# Side-chain swaps at a nanobody interface with a Maritimibacter phosphatase-like domain

An alanine near the end of a target helix sits against three hydrophobic side chains of the starting nanobody. The target is the beta-lactamase hydrolase-like protein phosphatase-like domain-containing protein from Maritimibacter, and the sequence shown may be one domain of it. All structures and binding effects described here come from computation rather than measurement.

Target sequence: MHMNKLDDKVTVSPQIAVTDVAEIAAQGYTGLMCNRPDGEDPGQPTWAEIEAAAKEAGLKTYFLPVQSRPEAESAAEGFAAAMDENDQLFAYCRSGTRCQLIYQAAKARA

Starting nanobody (VHH): DVQLVESGGGLVQPGGSLRLSCAASGFTFSTYLMSWFRQAPGKEREFIGAILRKSGRTYYAVSEKGRFTISRDNSKNTLYLQMNSLRPEDTAVYYCAALNRVSVGGKGQRLIYWGQGTLVTVSS

Predicted starting complex, target first:
Amino acid sequence: MHMNKLDDKVTVSPQIAVTDVAEIAAQGYTGLMCNRPDGEDPGQPTWAEIEAAAKEAGLKTYFLPVQSRPEAESAAEGFAAAMDENDQLFAYCRSGTRCQLIYQAAKARA
Amino acid sequence: DVQLVESGGGLVQPGGSLRLSCAASGFTFSTYLMSWFRQAPGKEREFIGAILRKSGRTYYAVSEKGRFTISRDNSKNTLYLQMNSLRPEDTAVYYCAALNRVSVGGKGQRLIYWGQGTLVTVSS
Repeated sequence: MHMNKLDDKVTVSPQIAVTDVAEIAAQGYTGLMCNRPDGEDPGQPTWAEIEAAAKEAGLKTYFLPVQSRPEAESAAEGFAAAMDENDQLFAYCRSGTRCQLIYQAAKARA
Repeated sequence: DVQLVESGGGLVQPGGSLRLSCAASGFTFSTYLMSWFRQAPGKEREFIGAILRKSGRTYYAVSEKGRFTISRDNSKNTLYLQMNSLRPEDTAVYYCAALNRVSVGGKGQRLIYWGQGTLVTVSS
């Protein structure tokens, strides 16, 4: 699993598989954030599939899709709230870049 | 006192099988996500798979490709790992872990317990 730890609480990642969710939980993440709209690529797991696995694994889930990098600010408030609700937050999108921009916007609002 | 005690490790030839056990005590076994990890010498600890607390659904690392099976027996508070078609690269210390999410002041925190590990050596 390719992931990028942004600070002591937040990790971002490219798209994950449904089968990665139990590993994310087992490694100690408490929240799972999806910043990717459904349907961007063929074979992309739906949020519904990821969400179902995450809830069964005991993760708190967040769906704040952002279609493009210029729209990152639109998810900043919700991302900041998720950061406050979780000791260890795992966020994913297509490549991780949108997640990182949203994180930066969330941090700027503090 | 929480304890996780792995057993069943040992020396086995390539192609062989082993069944590992993890005996749990000191917590409500059926309410925890139970998982197996391993750590080969000089490598980072590697996720093998997990079994979910309510559904009993199992998830495995893609690298295992169907050789390993996780199960649990809640009446014995025991987690199992069946390993088949063992290869030299499966040589590692195998750990069980019990994990839950707890809420403290509205903030989710992890609670995780680790066993001490059992050594599996796959060699001719």

Numbering runs sequentially along each chain, not by an antibody scheme. The alanine is target Ala26, met by binder Leu33 from CDR1, the first binding loop, and by Phe37 and Phe47 from the framework. CDR2 lies against target Ala22, Glu56 and Ala57, while CDR3 reaches the target loops around Gly28 and Asp87. Each variant is compared with its parent, the best design up to that point.

## CDR1 and the helix face

Introducing histidine in place of Leu33 into the binder sharply lowers its predicted affinity. Leucine rests on target Ala25 and Ala26, whereas the histidine variant cannot be placed reliably on the target. Its contacts are therefore unknown, though a polar ring plausibly suits these methyl groups poorly.

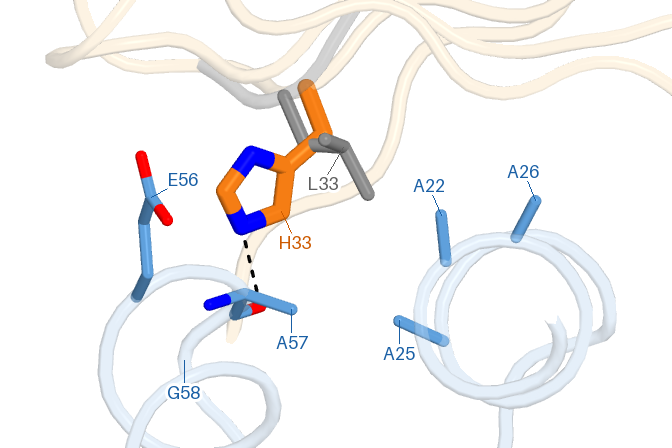
Histidine in place of Leu33 near target Ala22, Ala25 and Ala26, with the old side chain gray, the new one orange and target residues blue. Throughout, dashed lines are the polar contacts of just the one model drawn; a bond that most other predictions lack is treated as absent in the text.

## CDR3 and the target loops

With arginine in place of Lys107 and threonine in place of Arg110, predicted binding is about the same as for the parent. Arg107 adds a salt bridge to target Asp87 and hydrogen bonds to the backbone of Asp84 and Asn86, but remains near the like charge of target Lys9. Thr110 keeps the contact with target Gly28 and bonds to its backbone. The added bonds bring no evident net benefit, and neither swap is kept.

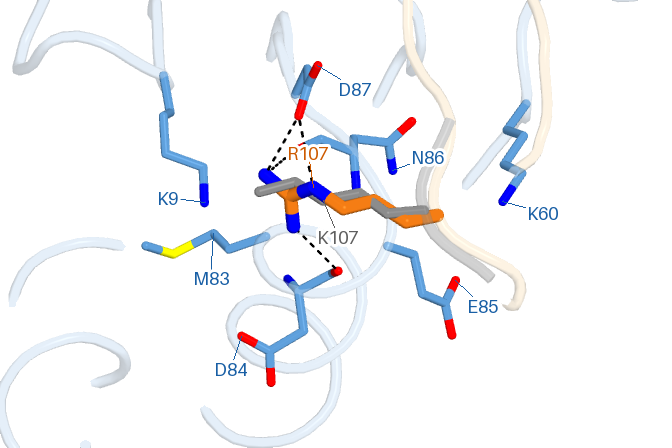
Arginine in place of Lys107, with target Lys9 and Asp84 through Asp87.

Our model suggests that lysine in place of Arg101 has little effect on recognition of the target. Arginine hydrogen-bonds to target Asn86 and the backbone of Thr30 and Glu85, while lysine only grazes target Gly58. New contacts elsewhere, including a bond from binder Arg110 to the Gly58 backbone, may compensate, or the original bonds may be worth little. The parent stands.

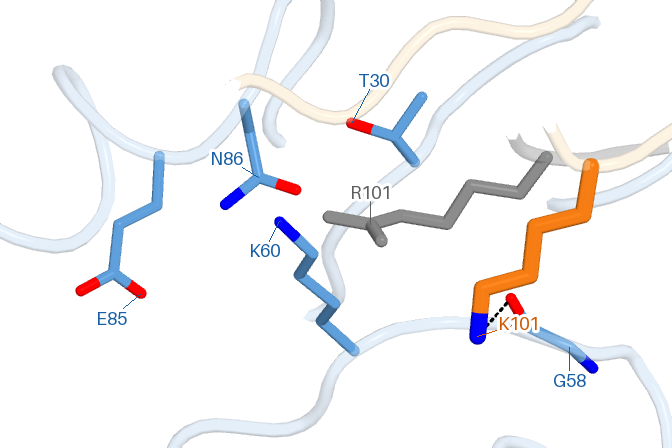
Lysine in place of Arg101, with target Thr30, Gly58, Glu85 and Asn86.

If the binder acquires histidine in place of Gly106, the complex is expected to be about as stable as before. Glycine hardly reaches target Glu85, and histidine only brushes it and Lys60, suggesting a peripheral position. Binder Ile112 gains a contact with target Gly28 while Arg101 and Gly108 of the binder lose some of theirs. Glycine stays.

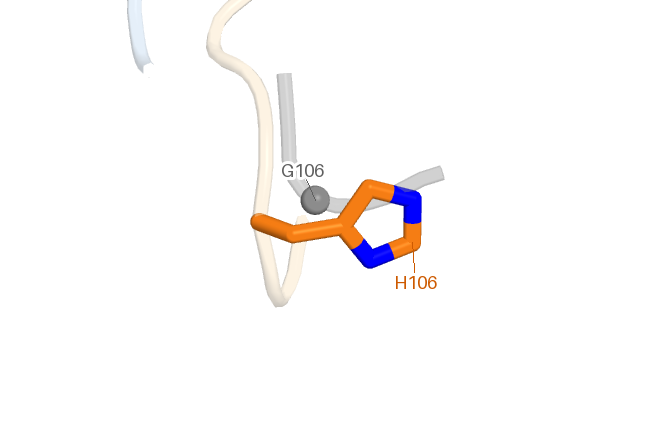
Histidine in place of Gly106, with no target residue near enough to draw.

Benchmarked against the parent, the variant with valine in place of Leu99 and asparagine in place of Arg101 ranks far higher for predicted binding. Leucine only skims target Ala25, Ala26 and Gly28, whereas valine settles against Ala26. Asn101 gives up arginine's hydrogen bonds, stays against target Thr30 and bonds to the backbone of Tyr29. Shorter side chains may let CDR3 sit more snugly at the helix end, although neither swap can be credited alone. This variant becomes the parent.

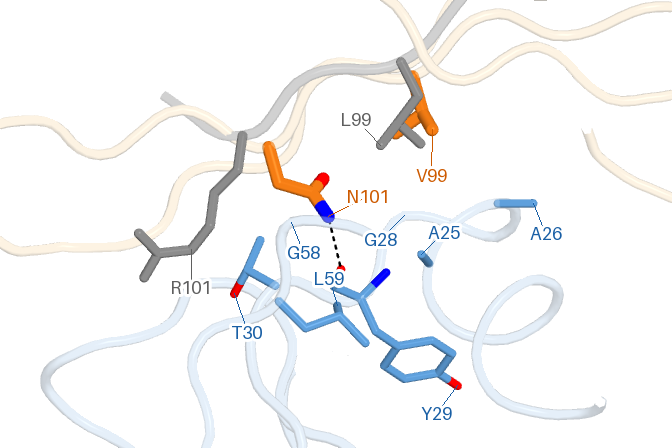
Valine in place of Leu99 and asparagine in place of Arg101, with target Ala26, Tyr29 and Thr30.

## CDR2 and the target helices

Our model estimates that lysine in place of Arg57 leaves binding essentially unchanged. Arginine forms a salt bridge with target Glu56, and lysine makes no lasting contact. The bridge seems to contribute little, as is common for charge pairs exposed to water. The swap is not carried forward.

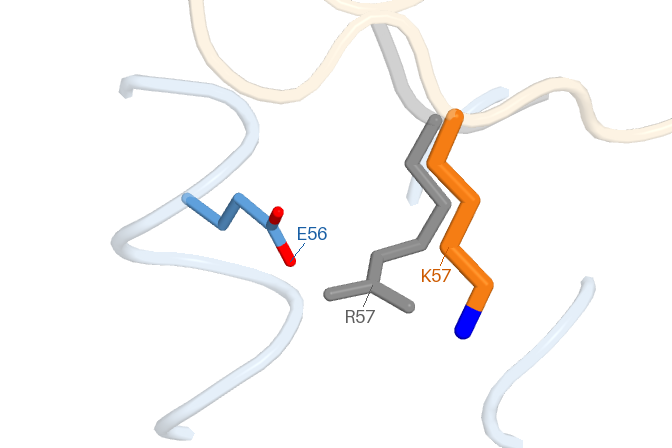
Lysine in place of Arg57, with target Glu56.

Introducing lysine in place of Tyr59 greatly lowers the binder's predicted affinity. Tyrosine lies against target Thr19 and Ala22; lysine keeps Thr19 and forms a salt bridge with Asp20, but leaves Ala22. Binder Leu33, Ala50 and Leu52 now meet that alanine, while Phe37 loses target Gln27 and Arg57 loses its bridge. The new charge pair apparently cannot replace a broad ring against the helix, so tyrosine stays.

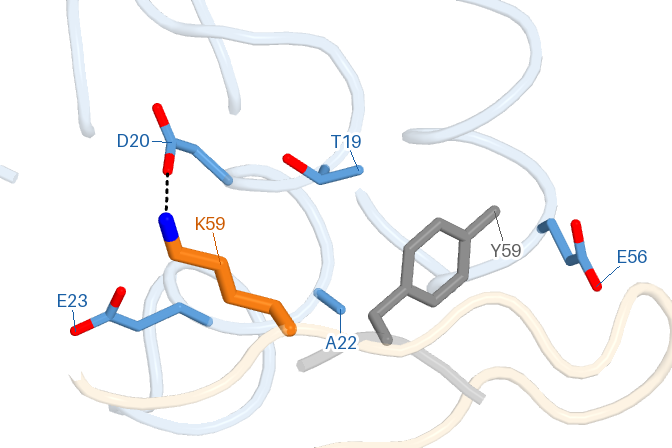
Lysine in place of Tyr59, with target Thr19, Asp20 and Ala22.

## Around target Gly28 and Glu56

With alanine in place of Arg110, modelled binding is stronger than for the parent. Alanine keeps the contact with target Gly28, although the hydrogen bonds to target Gln27 and Asp87 disappear. The contacts alone do not explain the gain; perhaps immobilizing a long, charged side chain costs more than its bonds return. Ala110 joins Val99 and Asn101 in the parent.

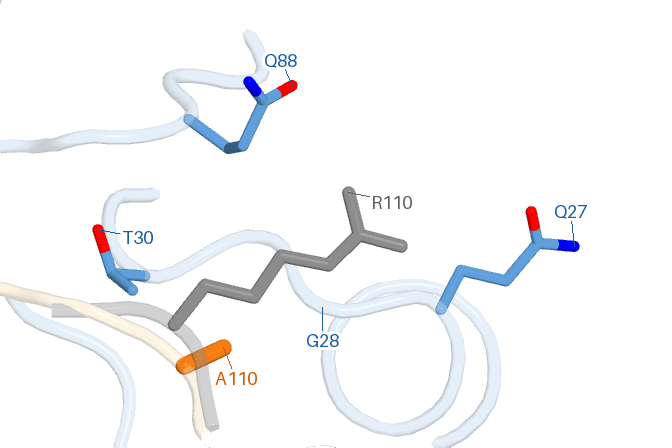
Alanine in place of Arg110, with target Gln27, Gly28 and Thr30.

Our model suggests that alanine in place of Leu52, together with aspartate in place of Val104, hinders recognition. Leucine spans target Glu56 and Ala57, but alanine reaches only Glu56, and the salt bridge from binder Arg57 is lost. Position 104 has no persistent contact in either form. Reduced packing is a plausible cause, though an effect of the added charge cannot be excluded. Both swaps are dropped.

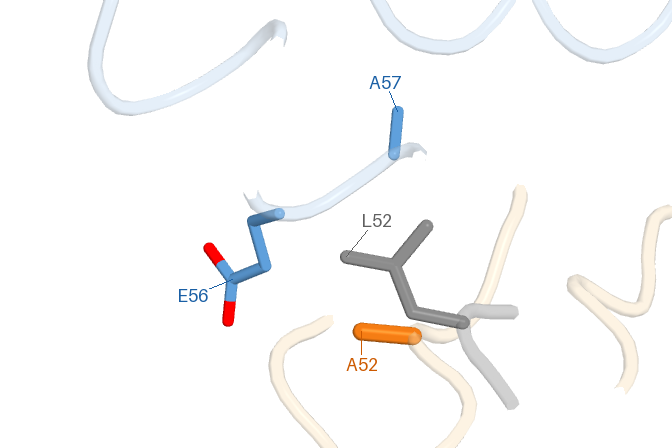
Alanine in place of Leu52, with target Glu56 and Ala57.

If the binder acquires lysine in place of Arg57 and histidine in place of Ala110, the complex is predicted to be much less stable. Lysine loses the bridge to target Glu56. Histidine extends beyond target Gly28 to Asp87 and Gln88 and hydrogen-bonds to Asp87, while binder Lys107 and Gln109 lose their contacts with that residue. Because the lysine swap alone is neutral in an earlier parent, crowding by histidine is the likelier cause. The parent is retained.

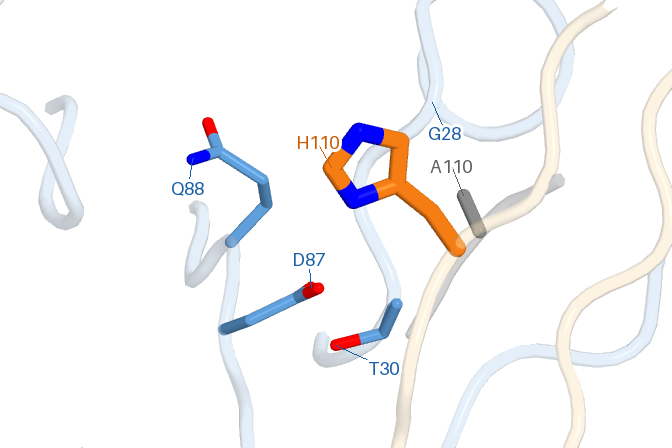
Histidine in place of Ala110, with target Gly28, Asp87 and Gln88.

Set against the parent, the variant with valine in place of Arg57 and tyrosine in place of Gln109 ranks about equally for computed binding. Valine gives up the bridge to target Glu56, and tyrosine lies on target Asp87 as glutamine does. The bridge again looks dispensable, and neither swap is adopted.

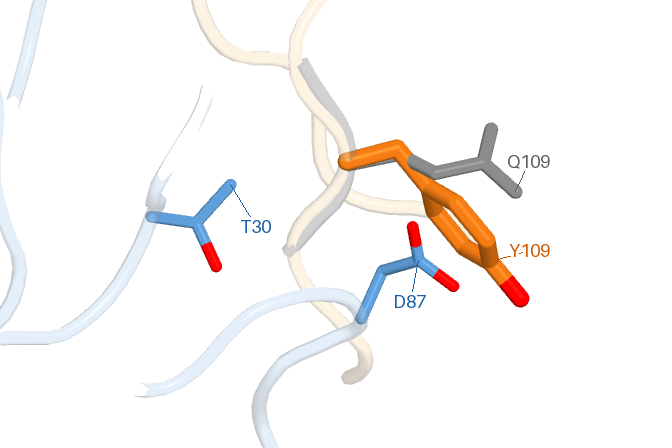
Tyrosine in place of Gln109, with target Thr30 and Asp87.

Our model estimates that arginine in place of Ser55, combined with aspartate in place of Lys107, diminishes binding. Serine's hydrogen bond to target Glu56 is lost, and arginine finds no steady partner. Asp107 escapes the like-charge pairing with target Lys9 but all but loses contact with Glu85, Asn86 and Asp87, possibly repelled by that acidic stretch. Either loss could account for the result, and the parent stands.

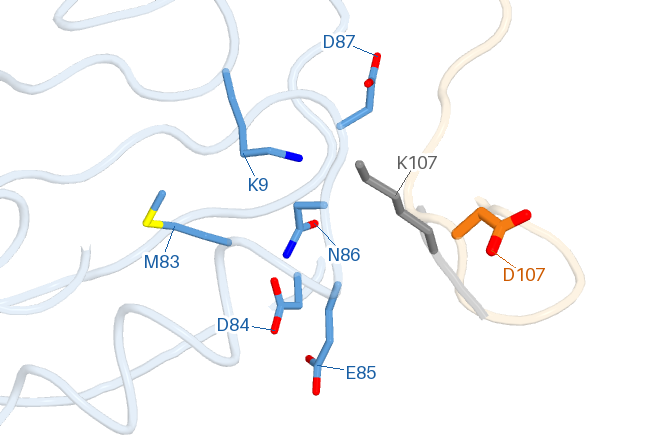
Aspartate in place of Lys107, with target Lys9, Glu85, Asn86 and Asp87.

## The alanine patch and the acidic stretch

Introducing histidine in place of Val99 lowers predicted affinity. In this parent valine touches target Ala25 and Ala26 only lightly, and histidine presses more closely on Ala26. Confining a polar ring against a methyl group, with no hydrogen bond to the target in return, probably outweighs the added contact. Valine stays.

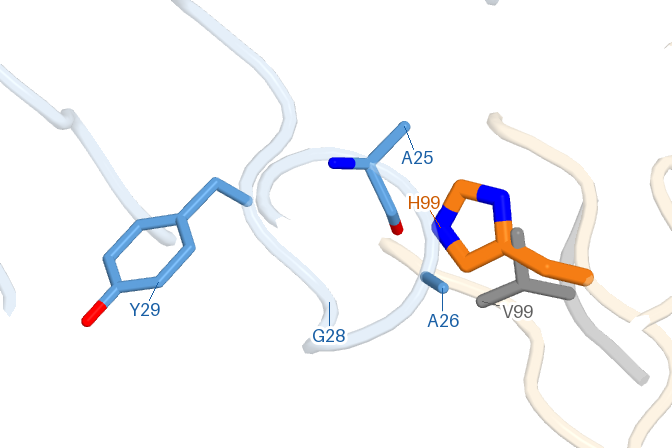
Histidine in place of Val99, with target Ala25, Ala26 and Gly28.

With tryptophan in place of Leu33, computed binding is far weaker than for the parent. Leucine here contacts target Ala26, while tryptophan also spreads over Ala22, Ala25 and Ala57, and binder Leu52 loses its hold on Ala57. The large ring appears to intrude on its neighbour's space. Leucine, favored over both rings tried here, is retained.

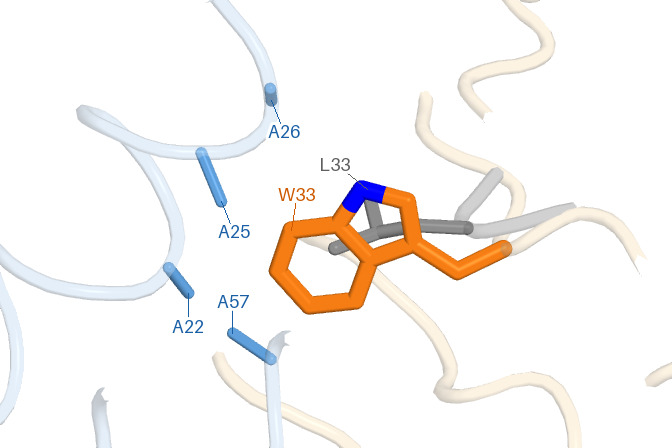
Tryptophan in place of Leu33, with target Ala22, Ala25, Ala26 and Ala57.

Our model suggests that threonine in place of Ser35, with histidine in place of Lys107, impairs recognition. In CDR1, threonine turns a glancing contact with target Ala26 into a full one. Histidine hydrogen-bonds to target Asp87 and the backbone of Asp84, while binder Gln109 loses contact with Asp87. These mostly added contacts do not explain the decline, and the pair is discarded.

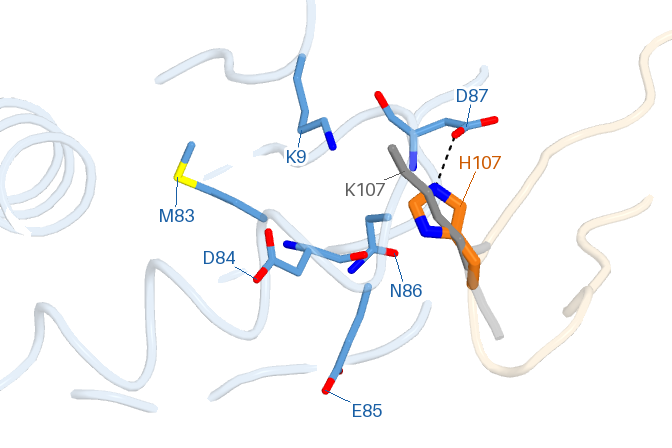
Histidine in place of Lys107, with target Lys9 and Asp84 through Asp87.

Should the binder acquire proline in place of Arg53, the complex is expected to remain about as stable. This CDR2 arginine only brushes target Ala57 and Gly58, and proline makes no sustained contact, so there seems to be little to lose. The parent is unchanged.

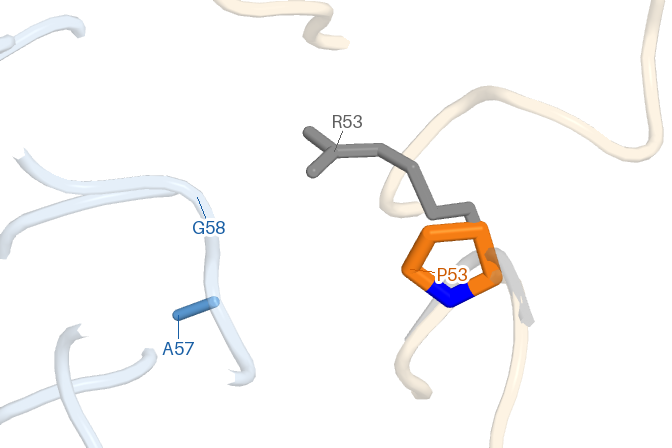
Proline in place of Arg53, with target Ala57 and Gly58.

Compared with the parent, the variant with glutamine in place of Lys107 ranks about equally for predicted binding. Glutamine preserves the packing against target Glu85, Asn86 and Asp87 and removes the like charge near Lys9. A positive charge thus appears unnecessary here, but removing it offers no clear advantage, and lysine stays.

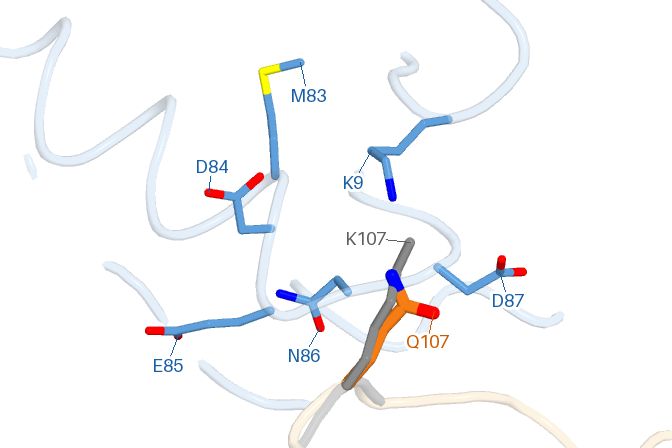
Glutamine in place of Lys107, with target Lys9, Glu85, Asn86 and Asp87.

Our model estimates that tryptophan in place of Leu52 weakens binding. Tryptophan retains target Glu56 and Ala57 and adds Ala22, so lost contact is not the explanation. Its bulk may fit awkwardly between the two helices, and the swap is not kept.

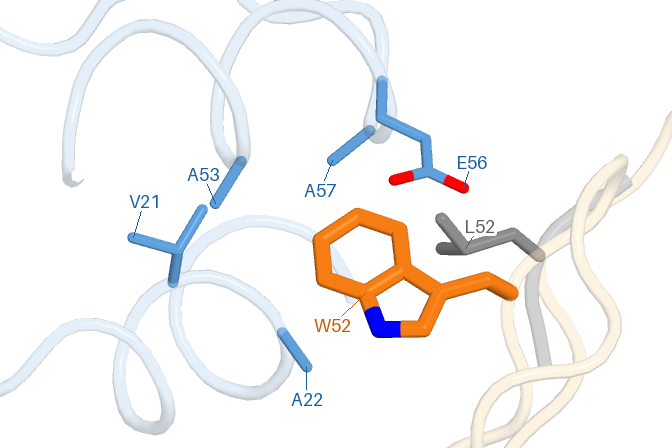
Tryptophan in place of Leu52, with target Ala22, Glu56 and Ala57.

Introducing valine in place of Leu52 and proline in place of Lys107 lowers predicted affinity. Valine, like alanine at this position, reaches target Glu56 but not Ala57. Proline keeps target Glu85 and Asn86, loses Asp87 and may also constrain CDR3. The two effects cannot be separated, and the parent stands.

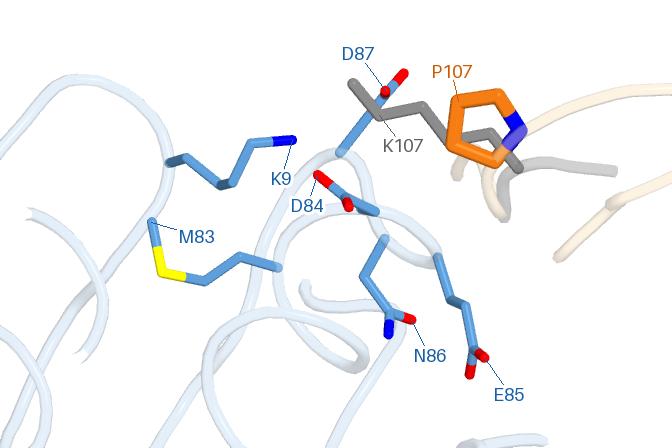
Proline in place of Lys107, with target Glu85, Asn86 and Asp87.

## The whole interface

The highest-ranked design carries valine in place of Leu99, asparagine in place of Arg101 and alanine in place of Arg110. Its predicted binding is far better than that of the starting nanobody, and its interface is modelled with confidence.

Final sequence: DVQLVESGGGLVQPGGSLRLSCAASGFTFSTYLMSWFRQAPGKEREFIGAILRKSGRTYYAVSEKGRFTISRDNSKNTLYLQMNSLRPEDTAVYYCAAVNNVSVGGKGQALIYWGQGTLVTVSS

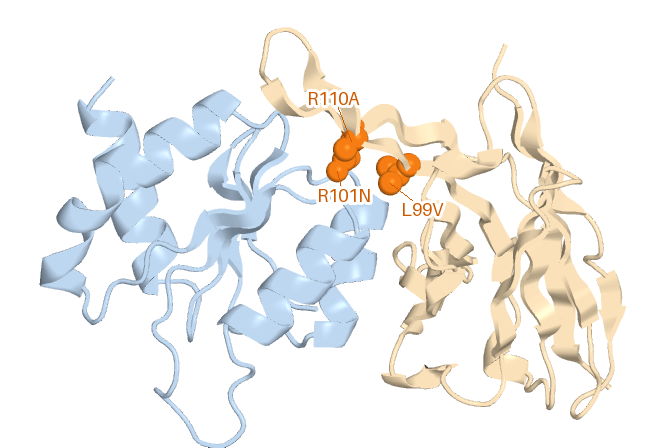
The final complex, with the target pale blue, the binder pale orange and the side chains that differ from the start as orange spheres.

The predictions favor a closely fitted hydrophobic surface over the target's helical alanines. Binder Leu33, Phe37 and Phe47 surround target Ala26, though the phenylalanines are not varied here. Leu52 covers target Glu56 and Ala57, and Tyr59 covers target Thr19 and Ala22. Leucine is the preferred side chain among those tried at 33 and 52, and the aromatic ring at 59 is strongly preferred to lysine.

In CDR3, the predictions favor compact residues: alanine at 110 against target Gly28, and valine at 99 together with asparagine at 101, which in the final design bonds to the backbone of target Gly58. Binder Gly108 pairs with the backbone of target Glu85 and Asp87, and a long polar side chain at 107, such as lysine or glutamine, lies along the same stretch. Binder positions 53, 57, 106 and 109 tolerate the replacements seen in the neutral variants.

The predictions disfavor tryptophan at 33 or 52 and histidine at 33 or 99. Less certainly, because the evidence comes from paired swaps, they also disfavor histidine at 110 and a shortened side chain at 52. Extra hydrogen bonds and salt bridges are a poor guide at this site, where predicted binding appears to depend more on side chains that fit without crowding their neighbours.